Client: How does a binder grip a surface where greasy helical patches lie among charged side chains? My target is an anti-sigma-factor antagonist from Acidothermus: MTTMTADSLGSVSTTVLADGIVVRLGGSLDAASLPELRAALLTERPEGRDDVLVDASRVTEVHERALAILVAAVSWAEQTGGRLQFAAMSPALAETARYFAVHDLLPLLPGPGGRAERAALTVAGDGC

My starting nanobody is: DVQLVESGGGLVQPGGSLRLSCAYSGSGVQLIIMDWYRQAPGKERELVAGIIVAPLLPADSTNYADSVKGRFTISRDSAKNTVYLQMNSLKPEDTAVYYCNALLGRGKRAYDYWGQGTQVTVSS

Modelled complex:
């Protein structure tokens, strides 16, 4: 048994695709996560990978500063001819983004009800 | 040829004020994030205040360490490519070397830069 998991600690990982990257976020995104978050989204993106897809389905908590970096990364991508979109948002991220009135600034890929809603419905409806 | 130049540190009595400046320069640079950190002797460097420039937001996003809220104010003057830290009601525990850290965009990339540090000493 381990004393911690990726979901309880902030995590940031990147998968490089032909035309872009997938950045996976999990756990508690707080002050300790900020260097990795800035690196993955802003400073260390591979050349020629202008499309960023963020999977934030496993984020359990997001601090205001981390949220502001997410908004800044979206803004920077738009300014530079790239694109940053969310494949999924956890309920925790979505709720925090609504609290700070920035939820509409975080582009979510289209789909039936969105992934955060589907994840929430799956948990509530499945019971197992 | 990016440059990040700090100024405004010094010696001040408790209750006094100082204004730190961090000026950035370089061809085609655009400010994304500017943070002020401080490091007191024997302590780890800590974030004091930060400003995030996000054109999608109606105003810049600012944040402060709890220990300085209400006393310190971060601001920027985009015409001068400078970020300021106004420090009021200074206390001896504010004594530290203060560093600016800038995330500057250039082309499609963004890069981190650190200033050399400026000493702030609050002593009676």
């Amino acid at each position: 048994m381990t004393t911690m998991t990726a979901d309880s600690l902030g995590s940031v990982s990147t998968t490089v695709l032909a035309d872009g990257i997938v950045v996976r976020l999990g756990g508690s995104l707080d002050a300790a996560s900020l260097p990795e978050l800035r690196a993955a989204l802003l400073t260390e993106r591979p050349e020629g990978r202008d499309d960023v897809l963020v999977d934030a389905s496993r984020v359990t908590e997001v601090h205001e500063r981390a949220l502001a970096i997410l908004v800044a990364a979206v803004s920077w991508a738009e300014q530079t001819g790239g694109r940053l979109q969310f494949a999924a948002m956890s309920p925790a991220l979505a709720e925090t983004a609504r609290y700070f009135a920035v939820h509409d600034l975080l582009p979510l890929l289209p789909g039936p009800g969105g992934r955060a809603e589907r994840a929430a419905l799956t948990v509530a409806g499945d019971g197992c | 040829d990016v440059q990040l130049v700090e100024s405004g540190g010094g010696l001040v009595q408790p209750g006094g004020s100082l204004r730190l400046s961090c000026a950035y320069s370089g061809s085609g640079v655009q400010l994304i994030i500017m943070d002020w950190y401080r490091q007191a002797p024997g302590k780890e460097r800590e974030l004091v205040a930060g400003i995030i420039v996000a054109p999608l937001l109606p105003a810049d996003s600012t944040n402060y360490a709890d220990s300085v809220k209400g006393r310190f104010t971060i601001s920027r003057d985009s015409a001068k490519n400078t970020v300021y830290l106004q420090m009021n009601s200074l206390k001896p525990e504010d004594t530290a070397v203060y560093y600016c850290n800038a995330l500057l965009g250039r082309g499609k990339r963004a890069y981190d830069y650190w200033g050399q540090g400026t000493q702030v000493t609050v002593s009676s």

Consultant: It has to cover hydrophobic surface while giving nearby charges partners. Here, binder Leu103 and Ala110 cover target Leu42, and binder Asp35 pairs with target Arg38 and Arg65. Numbering runs sequentially along each chain, without an antibody scheme. All structures and binding changes here are computed, not measured.

Client: The first round changes leucine 103 to threonine and lysine 108 to arginine, in CDR3, where they meet target Leu42 and Asp50 respectively. Does that impair binding?

Consultant: No, predicted binding improves, making this the running best. Both contacts survive, and binder Ile32, Ile52 and Leu57 gain hydrophobic contacts. Better overall seating may explain it, though neither swap can be credited alone.

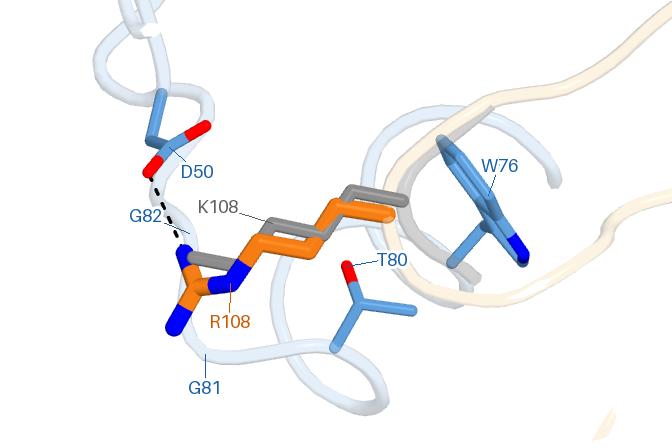
Lysine 108 to arginine near target Asp50 and Thr80, with the old side chain gray, the new orange and target residues blue. These views use one predicted model apiece and draw its polar contacts as dashes; some don't hold up in repeat predictions, and the text doesn't count them.

Client: Would glutamine 30 to histidine and proline 55 to threonine leave binding unaffected? The glutamine hydrogen-bonds to target Gln79; the proline grazes target Ser75.

Consultant: No, binding is predicted to drop. Binder His30 leans on target Trp76 and Thr55 bonds to target Ser75, apparently too little to repay losing the Gln79 bond and several hydrophobic contacts.

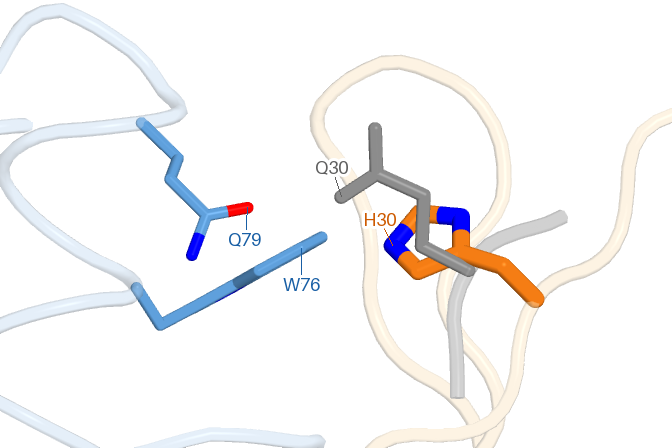
Glutamine 30 to histidine, beside target Trp76 and Gln79.

Client: What should I expect from isoleucine 32 to valine, valine 53 to isoleucine and tyrosine 111 to tryptophan? The first rests against target Leu42 and Trp76; the others skim target Ala72 and Thr43.

Consultant: Probably weaker binding, by the prediction. The shorter binder Val32 keeps Trp76 but misses Leu42, a possible cost that the other two, still peripheral, don't offset.

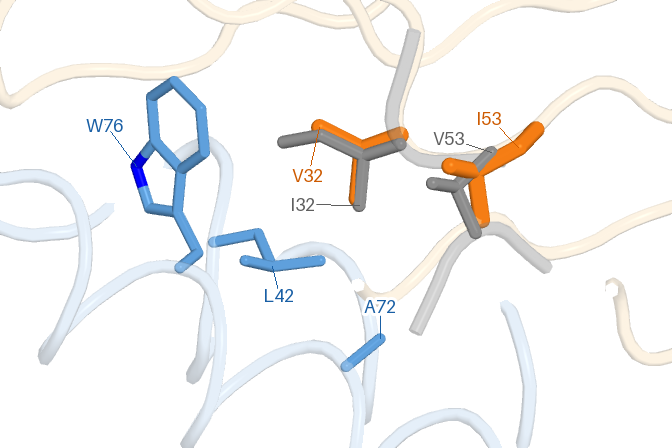
Isoleucine 32 to valine and valine 53 to isoleucine, with target Leu42, Ala72 and Trp76.

Client: Should proline 55 to alanine, alanine 110 to leucine and tyrosine 111 to glutamate bind worse than the running best? Only the alanine has a firm contact, with target Leu42.

Consultant: Yes, far worse in the model, with no reliable bound arrangement. Leucine might crowd the alanine's niche, but there are no contacts to confirm that.

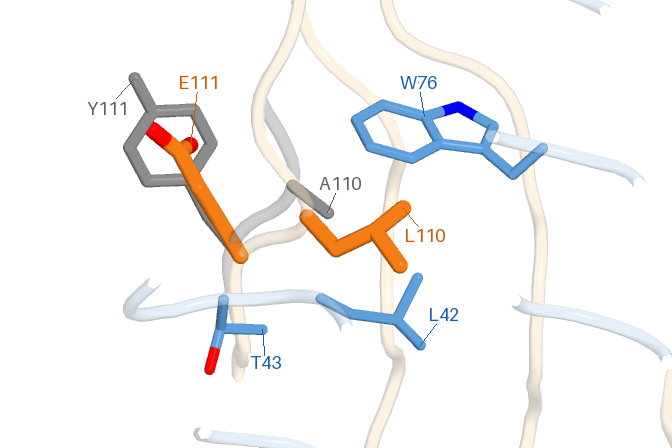
Alanine 110 to leucine and tyrosine 111 to glutamate, overlaid on the earlier pose near target Leu42, Thr43 and Trp76.

Client: Is binding preserved, improved or reduced after valine 53 to threonine and aspartate 112 to glutamate? The valine is marginal; the aspartate pairs with target Arg38.

Consultant: It is predicted to be preserved, so the running best stands. Binder Glu112 keeps the salt bridge, suggesting that this position tolerates a longer acid.

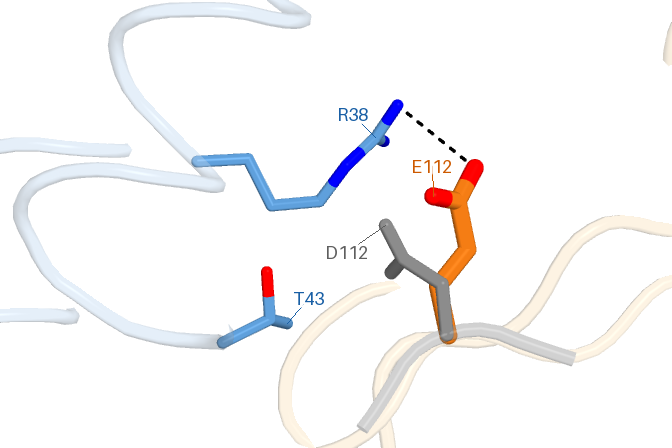
Aspartate 112 to glutamate, near target Arg38 and Thr43.

Client: Take isoleucine 52 to valine, leucine 56 to lysine and threonine 103 to isoleucine. On the target, the first touches Arg65, Ala68 and Ile69, the second Ser75 and Leu105, the third Leu42. Is the binder less sticky?

Consultant: No, it is modelled as stickier and becomes the running best. Binder Lys56 pairs with target Glu78 while still touching Leu105, and binder Ile103 spans target Arg38, Leu42 and Thr43. Those gains plausibly outweigh binder Val52 keeping only Ala68.

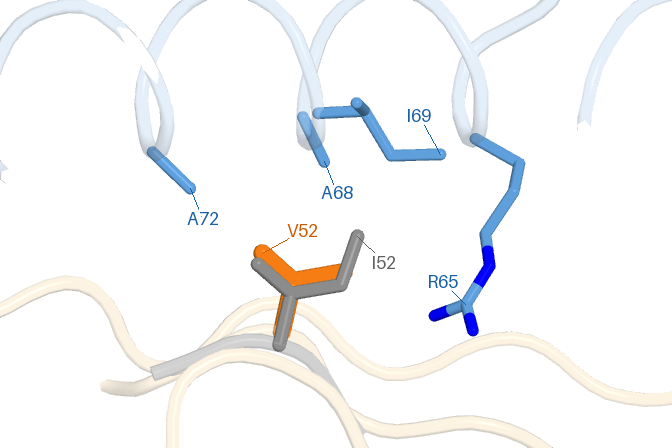
Isoleucine 52 to valine, facing target Arg65, Ala68 and Ile69.

Client: Does reverting two of those, lysine 56 to leucine and isoleucine 103 to threonine, impair binding when combined with tyrosine 111 to serine beside target Thr43?

Consultant: Yes, predicted binding is impaired. The Glu78 bridge disappears, and binder Thr103 trades broad packing for a hydrogen bond to target Arg38. Either loss could be responsible.

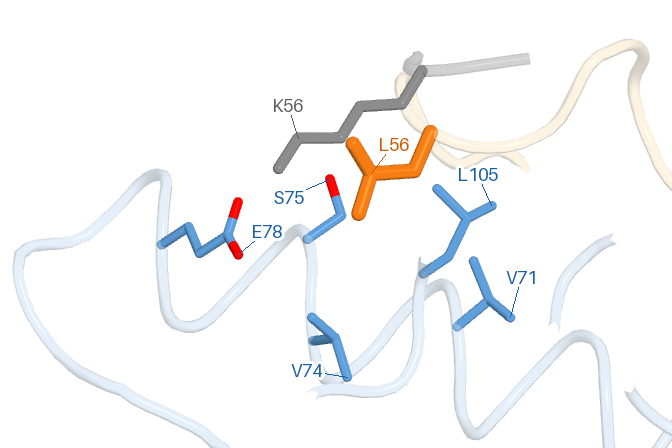
Lysine 56 to leucine, near target Ser75, Glu78 and Leu105.

Client: Would isoleucine 33 to tyrosine, aspartate 35 to glutamate and alanine 102 to phenylalanine leave binding unaffected? All border target Arg38, the alanine only faintly. The isoleucine also meets target Ile69, and the aspartate target Arg65.

Consultant: No, computed binding falls steeply, and no dependable pose emerges. Three larger side chains may overfill the space around Arg38.

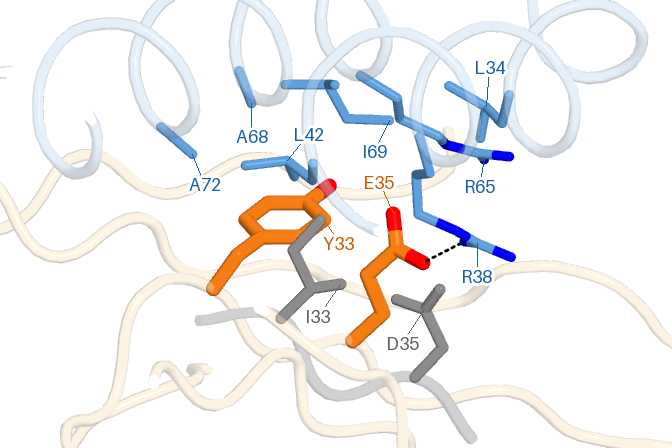
Isoleucine 33 to tyrosine and aspartate 35 to glutamate, with target Arg38, Arg65 and Ile69.

Client: At those same CDR1 contacts, what is expected from isoleucine 33 to leucine with aspartate 35 to glutamate?

Consultant: Much weaker predicted binding. Both still reach target Arg38, but the leucine loses Ile69 and the glutamate loses Arg65. Since charge and greasiness are conserved, exact shape seems to matter here.

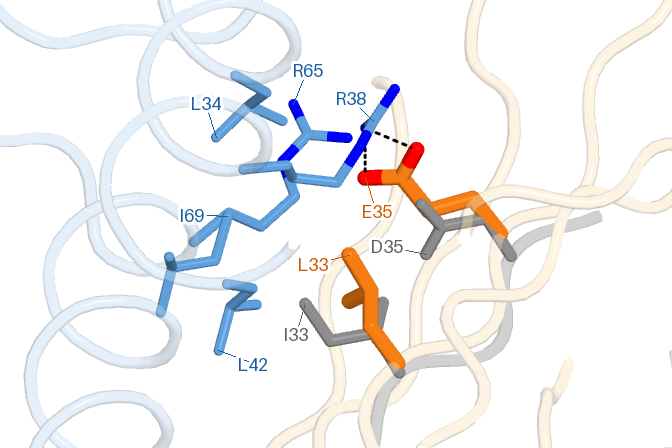
Isoleucine 33 to leucine and aspartate 35 to glutamate, with target Arg38, Arg65 and Ile69.

Client: Should alanine 54 to threonine, isoleucine 103 to threonine and alanine 110 to proline bind worse? The first has no stable partner, the second covers the target's Leu42 patch, and the third touches target Leu42 and Trp76.

Consultant: Yes, the model puts it below the running best. Proline keeps both contacts, and binder Thr54 only brushes the target. Binder Thr103 again replaces packing with a hydrogen bond, making it the likeliest cause.

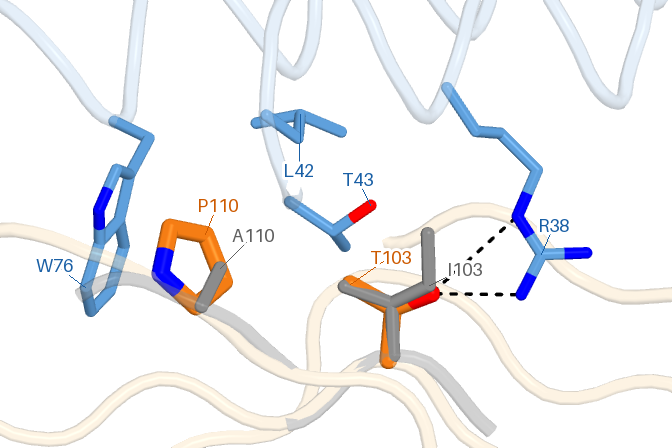
Alanine 110 to proline and isoleucine 103 to threonine, near target Arg38, Leu42 and Trp76.

Client: How does binding fare after aspartate 35 to phenylalanine, isoleucine 51 to leucine and arginine 108 to tyrosine? On the target, the aspartate bridges Arg38 and Arg65, the isoleucine grazes Arg65, and the arginine holds Asp50 and Thr80.

Consultant: It is sharply reduced in the prediction, and the binder shifts. Its Phe35 meets target Ala68 and its Tyr108 lies along the target's Pro46 loop, but aromatic packing apparently cannot replace three salt bridges.

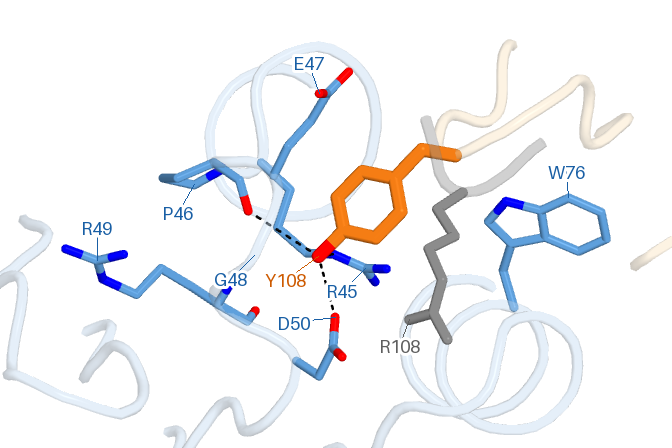
Arginine 108 to tyrosine, by target Arg45, Pro46, Glu47 and Asp50.

Client: With valine 52 to isoleucine, at target Ala68, and isoleucine 103 to valine, on the Leu42 patch, is the binder less sticky?

Consultant: No, it is modelled as about equally sticky, and the running best stays. Binder Ile52 adds target Arg65, while binder Val103 drops target Arg38 but keeps Leu42 and Thr43. Either branched hydrophobe seems workable, though opposing effects could be cancelling.

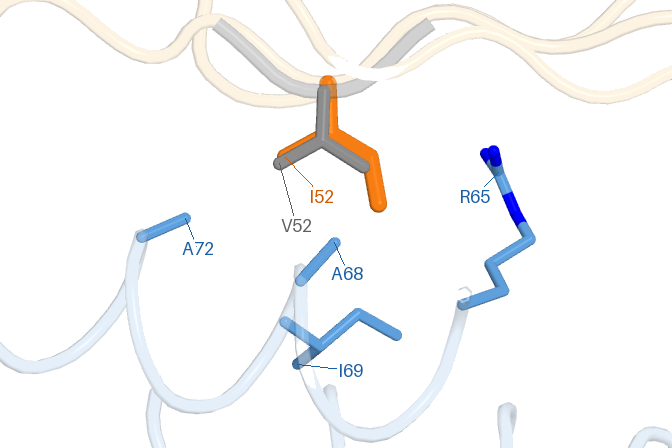
Valine 52 to isoleucine, facing target Arg65, Ala68 and Ile69.

Client: Do methionine 34 to tryptophan and arginine 109 to leucine impair binding? The methionine hardly reaches target Arg65; the arginine bonds to target Arg45's backbone.

Consultant: Yes, severely, the model predicts. Binder Leu109 touches target Glu47 but loses that bond, and binder Leu57 leaves target Val102 and Leu105. The tryptophan finds no steady partner and may disturb the nanobody's own core.

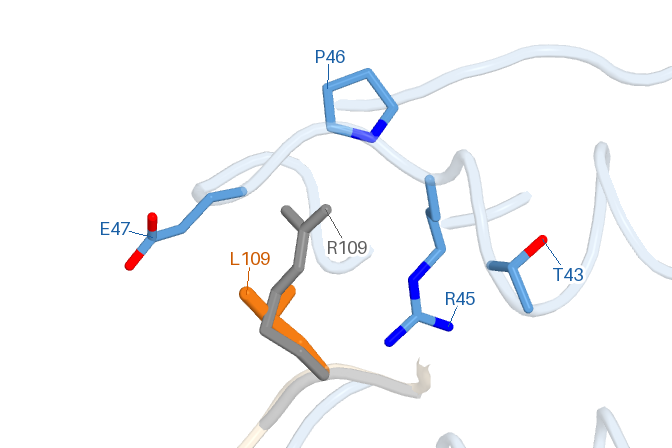
Arginine 109 to leucine, near target Arg45 and Glu47.

Client: Would isoleucine 32 to tryptophan, against target Trp76, and tyrosine 111 to tryptophan, skimming target Thr43, leave binding unaffected?

Consultant: No, a large drop is predicted. Binder Trp32 reaches target Leu42 as well as Trp76, but the pose moves, and binder Leu57 and Ala110 lose their hold on the target's Leu105 and Leu42 patches. The added bulk may lever them away.

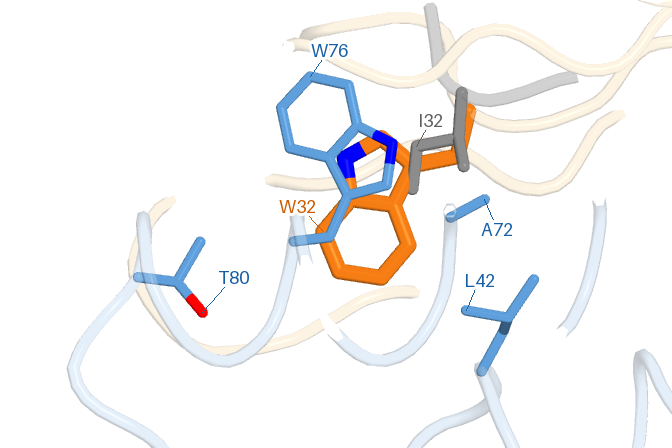
Isoleucine 32 to tryptophan, with target Leu42 and Trp76.

Client: What is the outlook for methionine 34 to glutamine, alanine 102 to tryptophan and isoleucine 103 to glutamine? Only the isoleucine packs appreciably, on target Arg38, Leu42 and Thr43.

Consultant: Binding is expected to be far weaker. Binder Gln103 still packs and adds hydrogen bonds, so its contacts don't explain the drop. The other two lack stable target contacts and might unsettle the nanobody's fold.

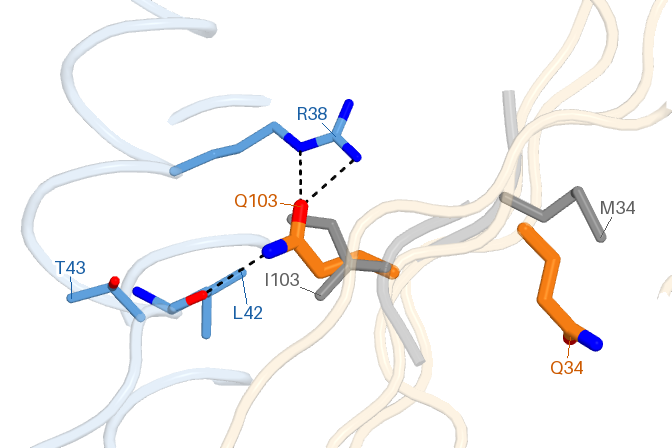
Isoleucine 103 to glutamine and methionine 34 to glutamine, with target Arg38, Leu42 and Thr43.

Client: Should aspartate 35 to phenylalanine, isoleucine 103 to lysine and tyrosine 111 to asparagine bind worse? The first two engage target Arg38; the tyrosine grazes target Thr43.

Consultant: Yes, far worse by prediction, without a trustworthy pose. Removing an acid and adding a positive charge beside that arginine plausibly turns attraction into repulsion.

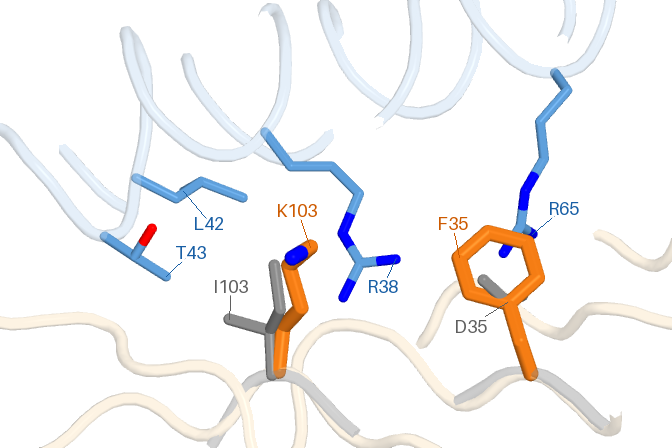
Isoleucine 103 to lysine and aspartate 35 to phenylalanine, overlaid on the earlier pose near target Arg38, Leu42 and Arg65.

Client: Is binding preserved, improved or reduced by isoleucine 32 to leucine, valine 52 to isoleucine and arginine 108 to tyrosine? Their target partners are Trp76, Ala68, and Asp50 with Thr80.

Consultant: Greatly reduced, in the model. The first two keep their partners, but binder Tyr108 merely rests on Thr80. Losing the salt bridge and backbone hydrogen bond is the likeliest reason.

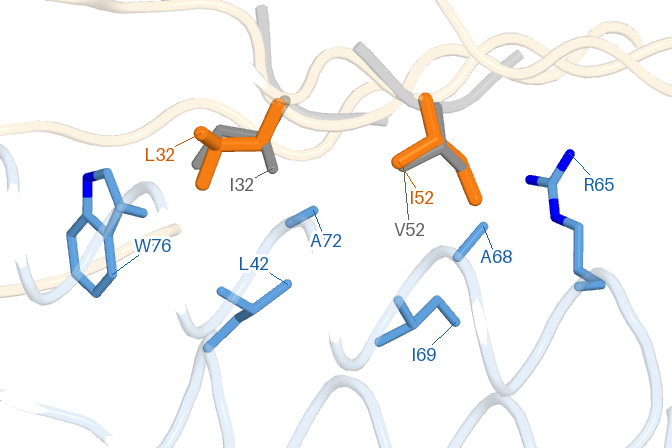
Valine 52 to isoleucine and isoleucine 32 to leucine, with target Arg65, Ala68 and Trp76.

Client: Which design comes out best overall?

Consultant: The one from round six, predicted to bind far better than the start. Its net swaps are isoleucine 52 to valine, leucine 56 to lysine, leucine 103 to isoleucine and lysine 108 to arginine: DVQLVESGGGLVQPGGSLRLSCAYSGSGVQLIIMDWYRQAPGKERELVAGIVVAPKLPADSTNYADSVKGRFTISRDSAKNTVYLQMNSLKPEDTAVYYCNAILGRGRRAYDYWGQGTQVTVSS

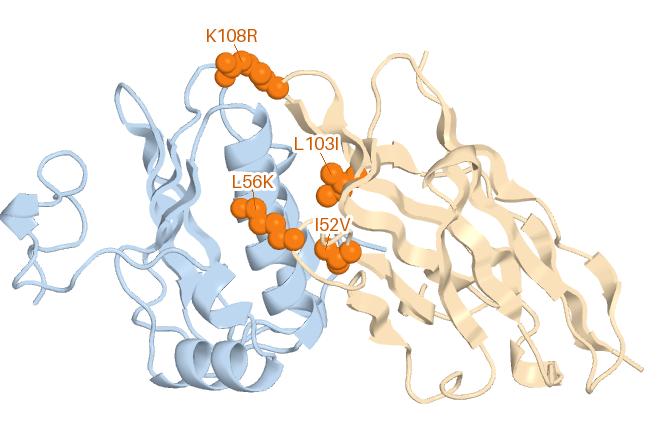
The final complex, with the target pale blue, the binder pale orange and side chains that differ from the start as orange spheres.

Client: So what does this target want from a binder?

Consultant: The predictions favor compact hydrophobes among matched charges, though the swaps came in groups, so individual roles are inferred. Binder Ile32, Ile33, Ile103 and Ala110 cover the target's Leu42, Ile69 and Trp76, while binder Leu57 covers target Val102 and Leu105. Valine or isoleucine suits binder positions 52 and 103.

For charge, they favor a short acid at binder 35 between target Arg38 and Arg65, either acid at binder 112, lysine at binder 56 for target Glu78, and arginine at binder 108 for target Asp50. Binder Gln30 and Arg109 supply hydrogen bonds that appear worth keeping.

They argue against aromatics at binder positions 32 to 35, 102 and 108, and against lysine or glutamine at 103. Even conservative swaps look risky at binder 33 and 35, where each side chain reaches two target residues at once.